# Designing an antibody Fv against a putative lumazine-binding protein

The target is a putative lumazine-binding protein from Reichenbachiellaceae, possibly a single domain of it.

Target sequence: MKKLLLFILICTVPAISSAQSDEKETIMKVINQVFEAMRTRDSTLLKQCFTEAPNTFTAFINQEGESKLSIGDFSRFVNAVGQPKEQVWNEPIWNEKVEIDGNLASVWVDYAFYVDDQFSHCGVDAFHLIKRDDGWKIFHLVDTRRKTGCEVPDEFKP

Starting Fv: VH: EVQLQQSGAELVRAGSSVKMSCKASGYDFDWSNMNWVKQRPGQGLEWIGYIDSFNGNTKYNEKFKGKTTLTVDKSSSTAYMQLRSLTSEDSAVYFCARIDTFDPYERLDYWGQGTTLTVSS VL: DISMTQGTSSLSARLGDRVTISCRASQDISSNLNWYQQKPDGTVSLLIYYANNLQSGVPSRFSGSGSGTDYSLTISTLEQEDIATYFCQQIYSSPPTFGGGTKLEIK

Folding the sequences together gives this model.
């Protein structure tokens, strides 16, 4: 039984890779909807991308060179996105890396954040998603932030 | 814990320039915008502009462009505001106040004690 | 620029009174409004953000309300330490602009 299951897994790797490629596009649609929600200030669309109570964090190096981890407040993020105002948030992403194991996905993207076309910071957004009956949902998000070493592609610079 | 310590009162002649400071402590200076606010006697508050504490990028209220230059010294966690071509209209209390760059509500949550500028003719 | 009008520049009330300070924007600012307190010694602090959210460490007797163009700051039970000038600020569009202030005195 164990040896038969191992051989079956080896034989189906190409088909699983093709199915995972289609799933990666579906997952990336959810990720891109987060940034669309931010840009359009649509808190309903934003919430649809996440589980009900996701864990969010920011990892950064402070001025003294110390490693810090800040705990996010998802409710405040949702409320802030939903505020109608002239200010525009734009967060281009690139170099997407997606890994899938059954109902778990991991997404790793480079990002830059702009407020009214002014550069604020860059880093990585690291997501974990769970596949539910209603689709893929983000339950964990960690961003890094820095102001140098960003290498933002020219097409995303305002 | 968070403190913004501003430089002392200034008495200067009309037509000259002045440079005042705002030293920050108790938070990550790199991840903030230092804002400056003018308060004339018997008048409200006017937003002058901000400076990104890390890279020195600025945004000015159009009213203060040409009057004001904002700079930072990251090594000392100090923001500076220079006012040029001083007139009696520049006599005011000037505050620095920070915004955390991750604060989605863009709150001026900590303020300096203010620097009083008096411009004499 | 969006102008902010505080219709009363000075207001007197007794200890324990309910006090309301008004603020009007020249256009709809969609609750993008903060309230600041300036004590007599010149100290400025944030009280309320996004119209009705209480800043951490601010006493619960302070509250904010309003929408569109009309906003209010309320002190439910006035205390001696509430002697200050109160400013509203819009953050809907740049430049962020402040009201003229309302000086609150106890008498």
């Amino acid at each position: 039984m164990k040896k038969l299951l191992l051989f079956i897994l080896i034989c189906t790797v190409p088909a699983i890779s093709s199915a995972q490629s289609d799933e990666k596009e579906t997952i990336m649609k959810v990720i891109n909807q987060v940034f669309e929600a931010m840009r359009t200030r649509d808190s309903t669309l934003l919430k649809q991308c996440f589980t009900e109570a996701p864990n969010t964090f920011t990892a950064f190096i402070n001025q003294e060179g110390e490693s810090k981890l800040s705990i996010g407040d998802f409710s405040r993020f949702v409320n802030a996105v939903g505020q109608p105002k002239e200010q525009v948030w734009n967060e281009p992403i690139w170099n997407e890396k997606v890994e899938i194991d059954g109902n778990l996905a991991s997404v790793w993207v480079d990002y830059a954040f702009y407020v009214d076309d002014q550069f604020s910071h860059c880093g990585v957004d690291a997501f974990h998603l769970i596949k539910r009956d209603d689709g893929w949902k983000i339950f964990h998000l960690v961003d890094t932030r820095r102001k140098t070493g960003c290498e933002v592609p020219d097409e995303f610079k305002p | 814990e968070v403190q913004l310590q501003q430089s002392g009162a200034e008495l200067v002649r009309a037509g000259s320039s002045v440079k005042m400071s705002c030293k920050a402590s108790g938070y990550d200076f790199d991840w903030s915008n230092m804002n400056w606010v003018k308060q004339r006697p018997g008048q409200g508050l006017e937003w002058i502009g901000y400076i990104d504490s890390f890279n020195g990028n600025t945004k000015y209220n159009e009213k203060f462009k040409g009057k004001t230059t904002l700079t930072v010294d990251k090594s000392s966690s100090t923001a500076y505001m220079q006012l040029r071509s001083l007139t009696s209209e520049d006599s005011a209390v000037y505050f620095c106040a920070r915004i955390d760059t991750f604060d989605p509500y863009e709150r001026l949550d900590y303020w300096g004690q203010g620097t009083t500028l008096t411009v004499s003719s | 620029d969006i102008s902010m009008t505080q219709g009363t520049s000075s207001l007197s009330a007794r200890l324990g009174d309910r006090v309301t300070i008004s603020c009007r924007a020249s256009q709809d600012i969609s609750s993008n409004l903060n309230w600041y307190q300036q004590k007599p010694d010149g100290t400025v602090s944030l009280l309320i953000y996004y119209a009705n959210n209480l800043q951490s460490g601010v006493p619960s007797r302070f509250s904010g309300s309003g929408s569109g163009t009309d906003y209010s700051l309320t002190i439910s039970t006035l205390e001696q330490e509430d002697i200050a000038t109160y400013f509203c600020q819009q953050i809907y569009s740049s430049p962020p602009t402040f009201g003229g202030g309302t000086k609150l005195e106890i008498k």

The site spans a helix (R76, N79, A80), the stretch that follows it (Q83 to W89), and nearby strands and loops that include T58, F60, Q63, Q118 and R145 to T148. Binder residues are marked VH or VL and numbered sequentially along each chain, and unmarked residues are the target's. Every structure and effect described here comes from a prediction, with nothing measured.

## Trial 1: VH D30A/E106N

In the starting design, VH D30 in CDR-H1 hydrogen-bonds to K147 through its backbone. VH E106 in CDR-H3 forms a salt bridge with K85 and a hydrogen bond with Q87.

The variant ranks worse and is dropped. The model cannot place it reliably, so its contacts are unknown. Removing two acids near lysines may be the cost.

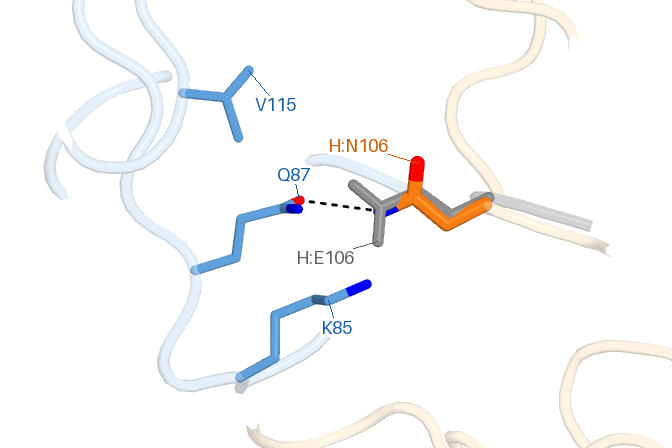
VH E106N with K85, Q87 and V115, showing the old side chain in gray, the new one in orange and target residues in blue. In every panel, a dashed line is a polar contact in that particular model; the discussion ignores those that don't recur across predictions.

## Trial 2: VL I91D

VL I91 in CDR-L3 makes only a backbone hydrogen bond to K85.

Aspartate comes out far ahead in the prediction and becomes the running best. It forms a salt bridge with K85, probably the main gain, since isoleucine cannot balance a charge. Elsewhere, VH D103 pairs with R76, while VH D52 and VH E106 lose their salt bridges.

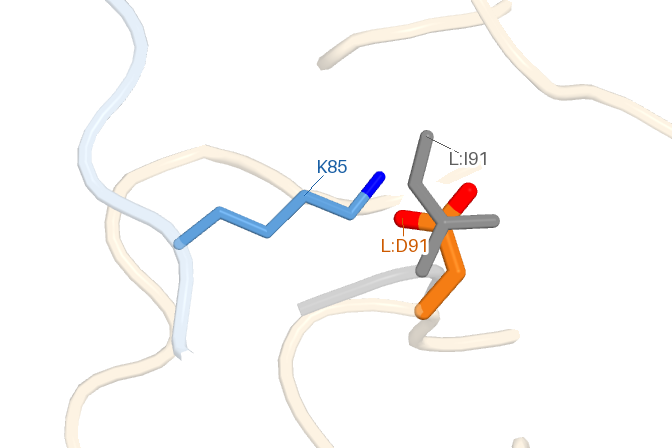
VL I91D beside K85.

## Trial 3: VH D52S / VL Y92K

VH D52 in CDR-H2 now only grazes F119 and K147. VL Y92 in CDR-L3 lies against P84, K85 and E86, sharing a backbone hydrogen bond with E86.

This pair ranks far lower and is discarded, with no dependable pose to inspect. A lysine beside K85 could be repelled, but the two changes cannot be separated.

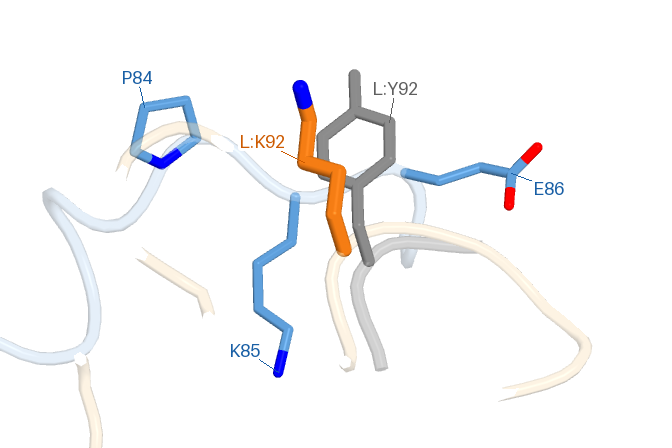
VL Y92K with P84, K85 and E86.

## Trial 4: VH Y27L

VH Y27 in CDR-H1 makes only a glancing contact with Q63.

The ranking is essentially unchanged, and tyrosine stays. Leucine is just as peripheral, suggesting that the ring contributes little.

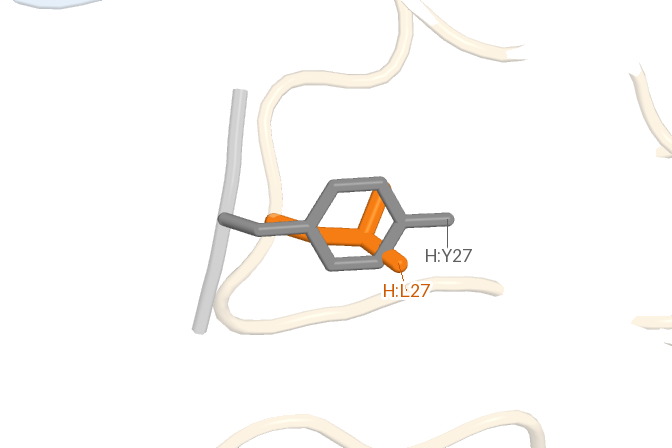
VH Y27L, with no target residue close enough to draw.

## Trial 5: VH E106D/R107Y

In CDR-H3, VH E106 hydrogen-bonds to Q87, and VH R107 sits close to the like-charged R76.

The variant is more likely to bind, by the model, and both changes carry forward. VH D106 keeps the Q87 bond and bridges to K85, while VH Y107 hydrogen-bonds to R76. VH P104 also gains packing on W89. Relief of repulsion and a better-placed acid are both plausible causes.

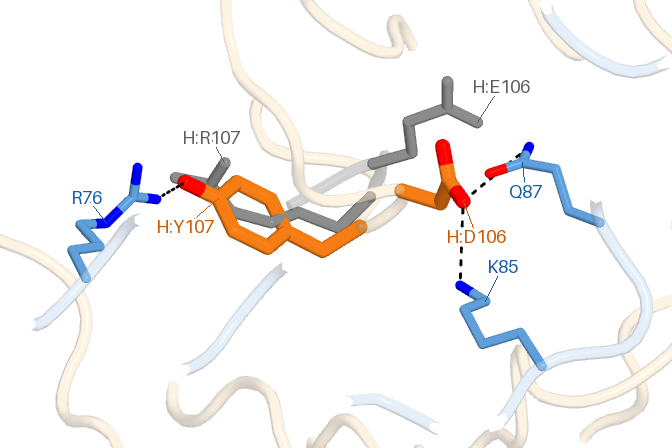
VH E106D/R107Y with R76, K85 and Q87.

## Trial 6: VH I99L / VL Y92L

VH I99 in CDR-H3 has no stable contact with the target. VL Y92 rests on P84 and K85 and keeps its backbone bond to E86.

The pair ranks about level with the running best and is not kept. VH L99 also lacks steady contact, and VL L92 only brushes P84, K85 and E86. The tyrosine's packing appears dispensable.

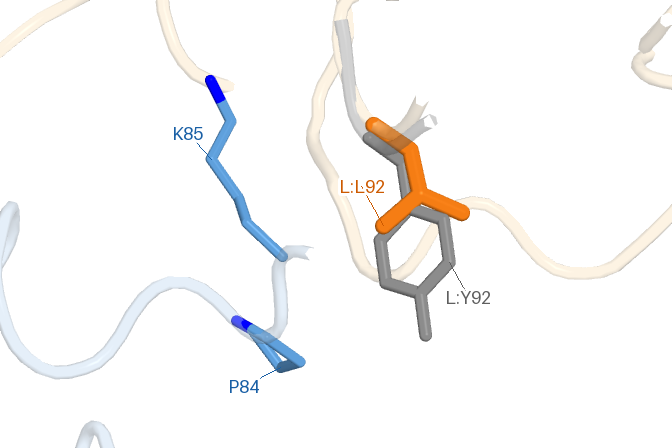
VL Y92L with P84 and K85.

## Trial 7: VL S93K

VL S93 in CDR-L3 lies against E86.

Lysine makes no real difference to the ranking, so serine remains. Despite their opposite charges, VL K93 and E86 hardly meet, which may explain the lack of gain.

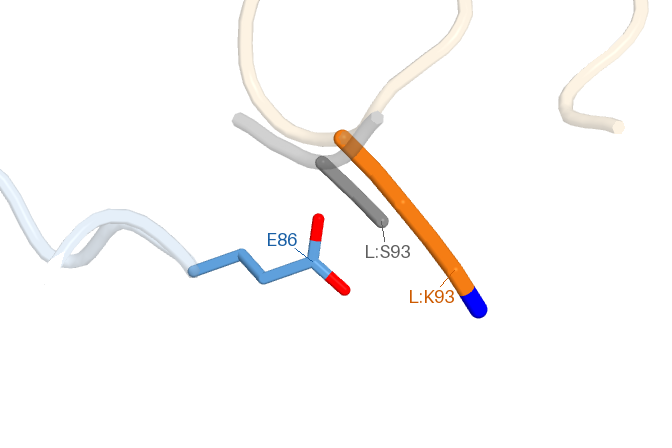
VL S93K beside E86.

## Trial 8: VL Y92L/S93K

These two changes now come together, replacing the tyrosine on P84 and K85 and the serine against E86.

The combination ranks higher and becomes the running best. VL L92 packs on P84 and K85, and VL K93 now forms a salt bridge with E86. Neither change helped in its earlier trial, so they seem to cooperate, perhaps because the smaller leucine lets the lysine reach its partner.

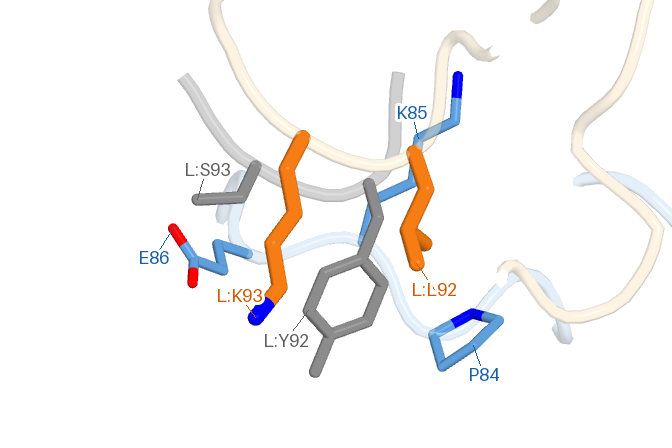
VL Y92L/S93K with P84, K85 and E86.

## Trial 9: VL L92F

VL L92 supplies nonpolar contact with P84 and K85.

Phenylalanine comes out behind in the prediction, and leucine stays. The ring covers the same residues, but the salt bridge from VL K93 to E86 disappears. That bridge was also absent with tyrosine here, suggesting that an aromatic ring interferes with it.

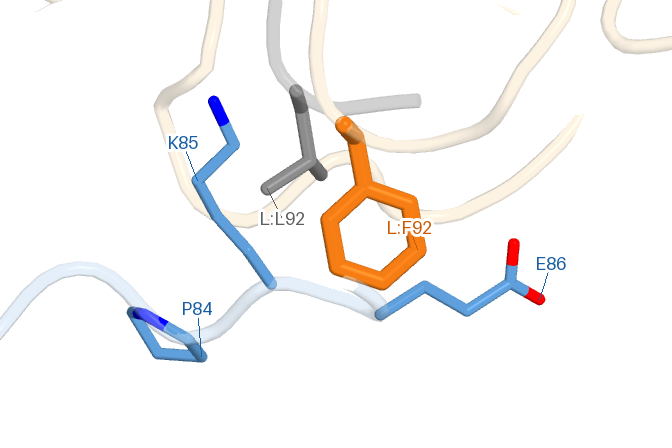
VL L92F with P84, K85 and E86.

## Trial 10: VH Y27F

VH Y27 now hydrogen-bonds to Q63 through its backbone.

The variant ranks about the same and is set aside. Phenylalanine keeps the bond, which needs no side-chain hydroxyl. As with leucine earlier, the position appears tolerant.

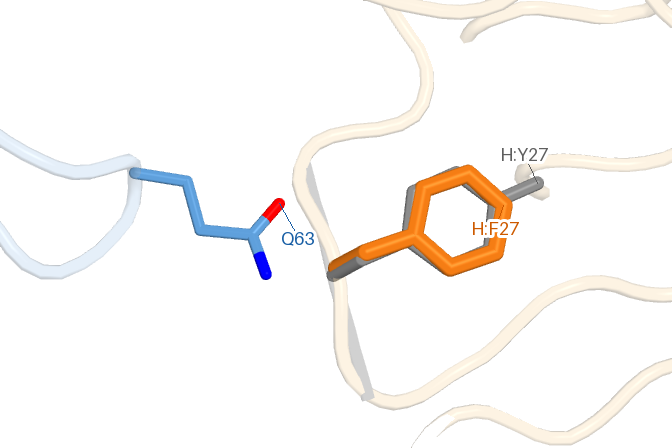
VH Y27F near Q63.

## Trial 11: VH D28N/Y105Q

VH D28 in CDR-H1 leans on Q63. VH Y105 in CDR-H3 packs against R76, A80 and Q83 and hydrogen-bonds to the R76 backbone.

By the model, this variant is far less likely to bind, and it is dropped. VH N28 retains its contact, but VH Q105 only skims R76, and VH P104 leaves A80. The likelier cause is the loss of a broad ring covering the helix.

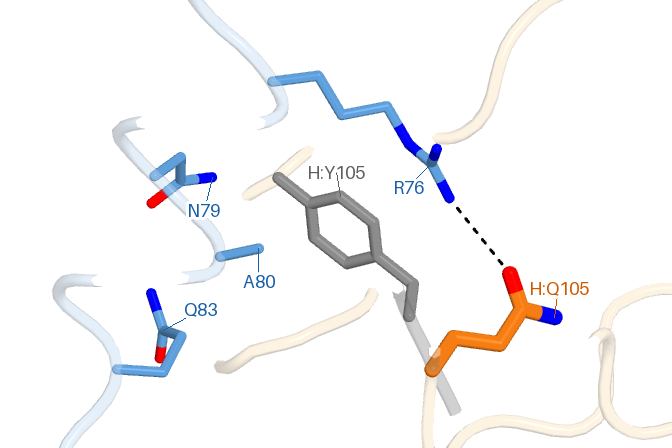
VH Y105Q with R76, N79, A80 and Q83.

## Trial 12: VH N57G / VL Y50W

VH N57 in CDR-H2 hydrogen-bonds to Q118, and VL Y50 in CDR-L2 sits against N79 and Q83.

The pair ranks much worse and is not retained. Glycine loses the Q118 bond, and tryptophan shifts onto N79 and A80. VH Y105 loses Q83, and VL Y49 loses its hydrogen bond to R76. Crowding by the larger ring, the missing asparagine or both could be responsible.

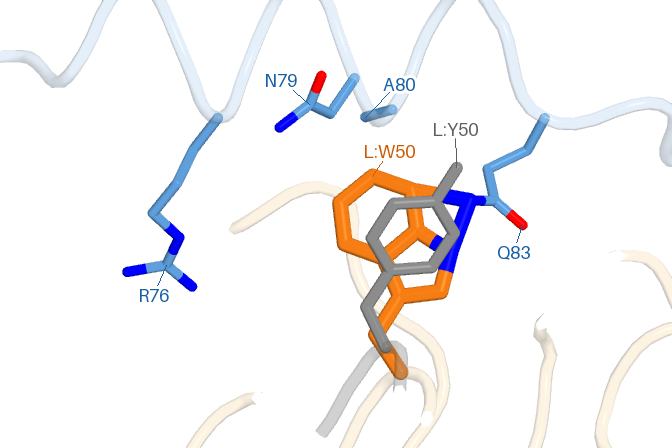
VL Y50W with R76, N79, A80 and Q83.

## Trial 13: VH F102E / VL Y49L

VH F102 in CDR-H3 packs on T58, F60 and R145, with a backbone hydrogen bond to R145. VL Y49, in the framework, hydrogen-bonds to R76.

The variant falls far behind in the prediction and is discarded. VH E102 keeps only the backbone bond and forms no salt bridge with R145. VL L49, lacking a hydroxyl, hardly reaches R76. Either lost aromatic may matter.

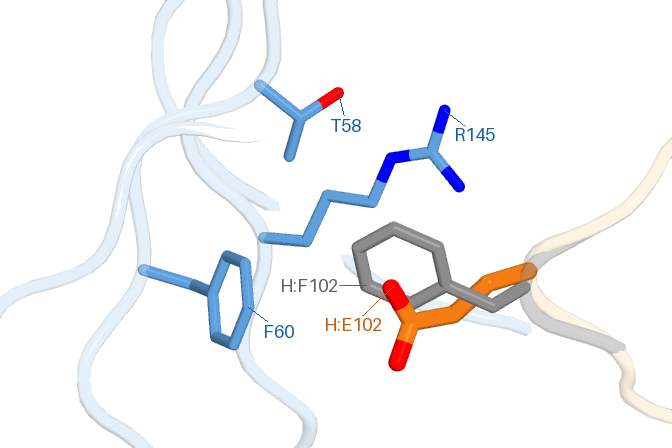
VH F102E with T58, F60 and R145.

## Trial 14: VH F54E/Y105G

VH F54 in CDR-H2 rests on K147 and T148, while VH Y105 covers R76, A80 and Q83.

These changes rank far lower, leaving the running best in place. VH E54 packs on K147 without a salt bridge. Glycine gives up nearly all contact with the helix, and VH P104 loses A80 and W89. This again hints that the tyrosine supports its loop, though it was never changed alone.

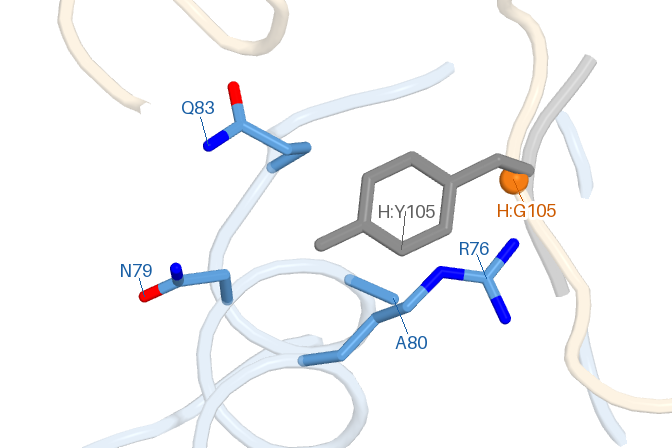
VH Y105G with R76, N79, A80 and Q83.

## Trial 15: VH D106S/Y107E

VH D106 forms a salt bridge with K85, and VH Y107 hydrogen-bonds to R76.

The model finds this variant much less likely to bind, so neither change is kept. Serine offers K85 only a hydrogen bond. VH E107 bridges to R76, but VH D103 loses its own bridge there, and VH P104 moves from A80 and W89 to F113. The new acid may simply displace an existing partner and unsettle the loop.

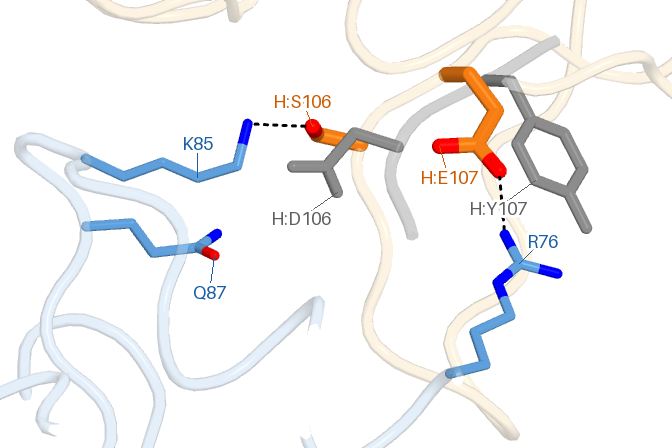
VH D106S/Y107E with R76, K85 and Q87.

## Trial 16: VL S30I/L92F

VL S30 in CDR-L1 touches P84, and VL L92 packs on P84 and K85.

The pair ranks far worse and is dropped. Both replacements keep those contacts, but VL D91 loses its salt bridge to K85. The drop exceeds that for VL L92F alone, so added bulk at VL position 30 probably compounds the problem.

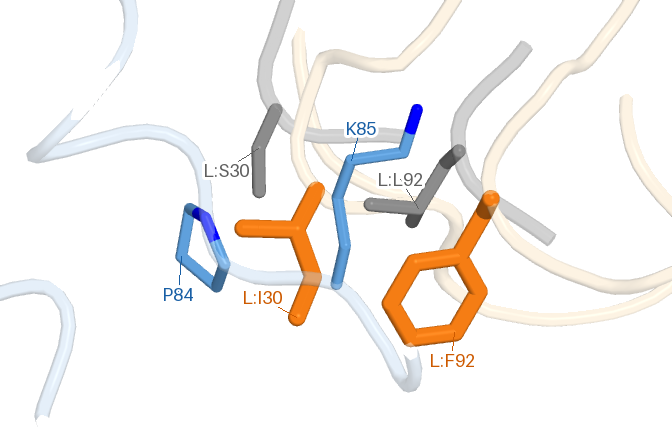
VL S30I/L92F with P84 and K85.

## The final design

The overall best comes from trial 8 and carries VH E106D/R107Y and VL I91D/Y92L/S93K. It ranks far above the start, with a confidently predicted interface.

Final Fv: VH: EVQLQQSGAELVRAGSSVKMSCKASGYDFDWSNMNWVKQRPGQGLEWIGYIDSFNGNTKYNEKFKGKTTLTVDKSSSTAYMQLRSLTSEDSAVYFCARIDTFDPYDYLDYWGQGTTLTVSS VL: DISMTQGTSSLSARLGDRVTISCRASQDISSNLNWYQQKPDGTVSLLIYYANNLQSGVPSRFSGSGSGTDYSLTISTLEQEDIATYFCQQDLKSPPTFGGGTKLEIK

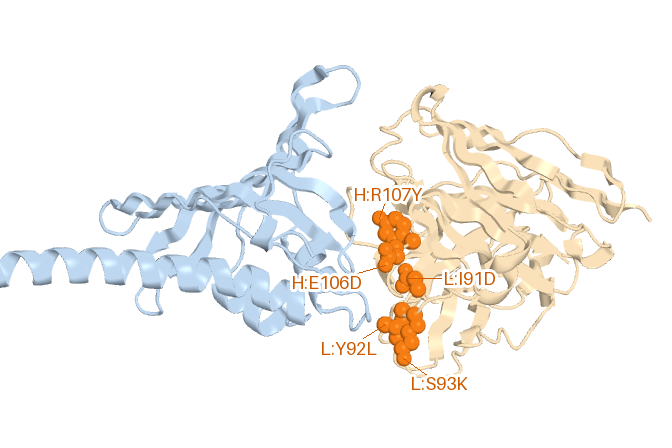
The final complex, with the target in pale blue, the binder in pale orange and side chains that differ from the start as orange spheres.

## What this target wants from a binder

The predictions favor acids around K85, most clearly aspartate at VL 91, with another at VH 106. E86 is best served by lysine at VL 93 together with leucine at VL 92. At R76, the preferred arrangement is one acid, VH D103, plus hydrogen bonds from VH Y107 and VL Y49.

Aromatic and nonpolar residues carry much of the rest: VH Y105 and VL Y50 along the helix, VH P104 on A80 and W89, VH F102 on T58, F60 and R145, and VH W31 and VH F54 around K147. Support for these comes from modelled contacts and paired changes, so their individual importance is uncertain. VH 27 tolerates substitution.

The predictions argue against a positive charge facing R76, extra bulk around P84, and trading packed rings for acids merely because an arginine or lysine is nearby.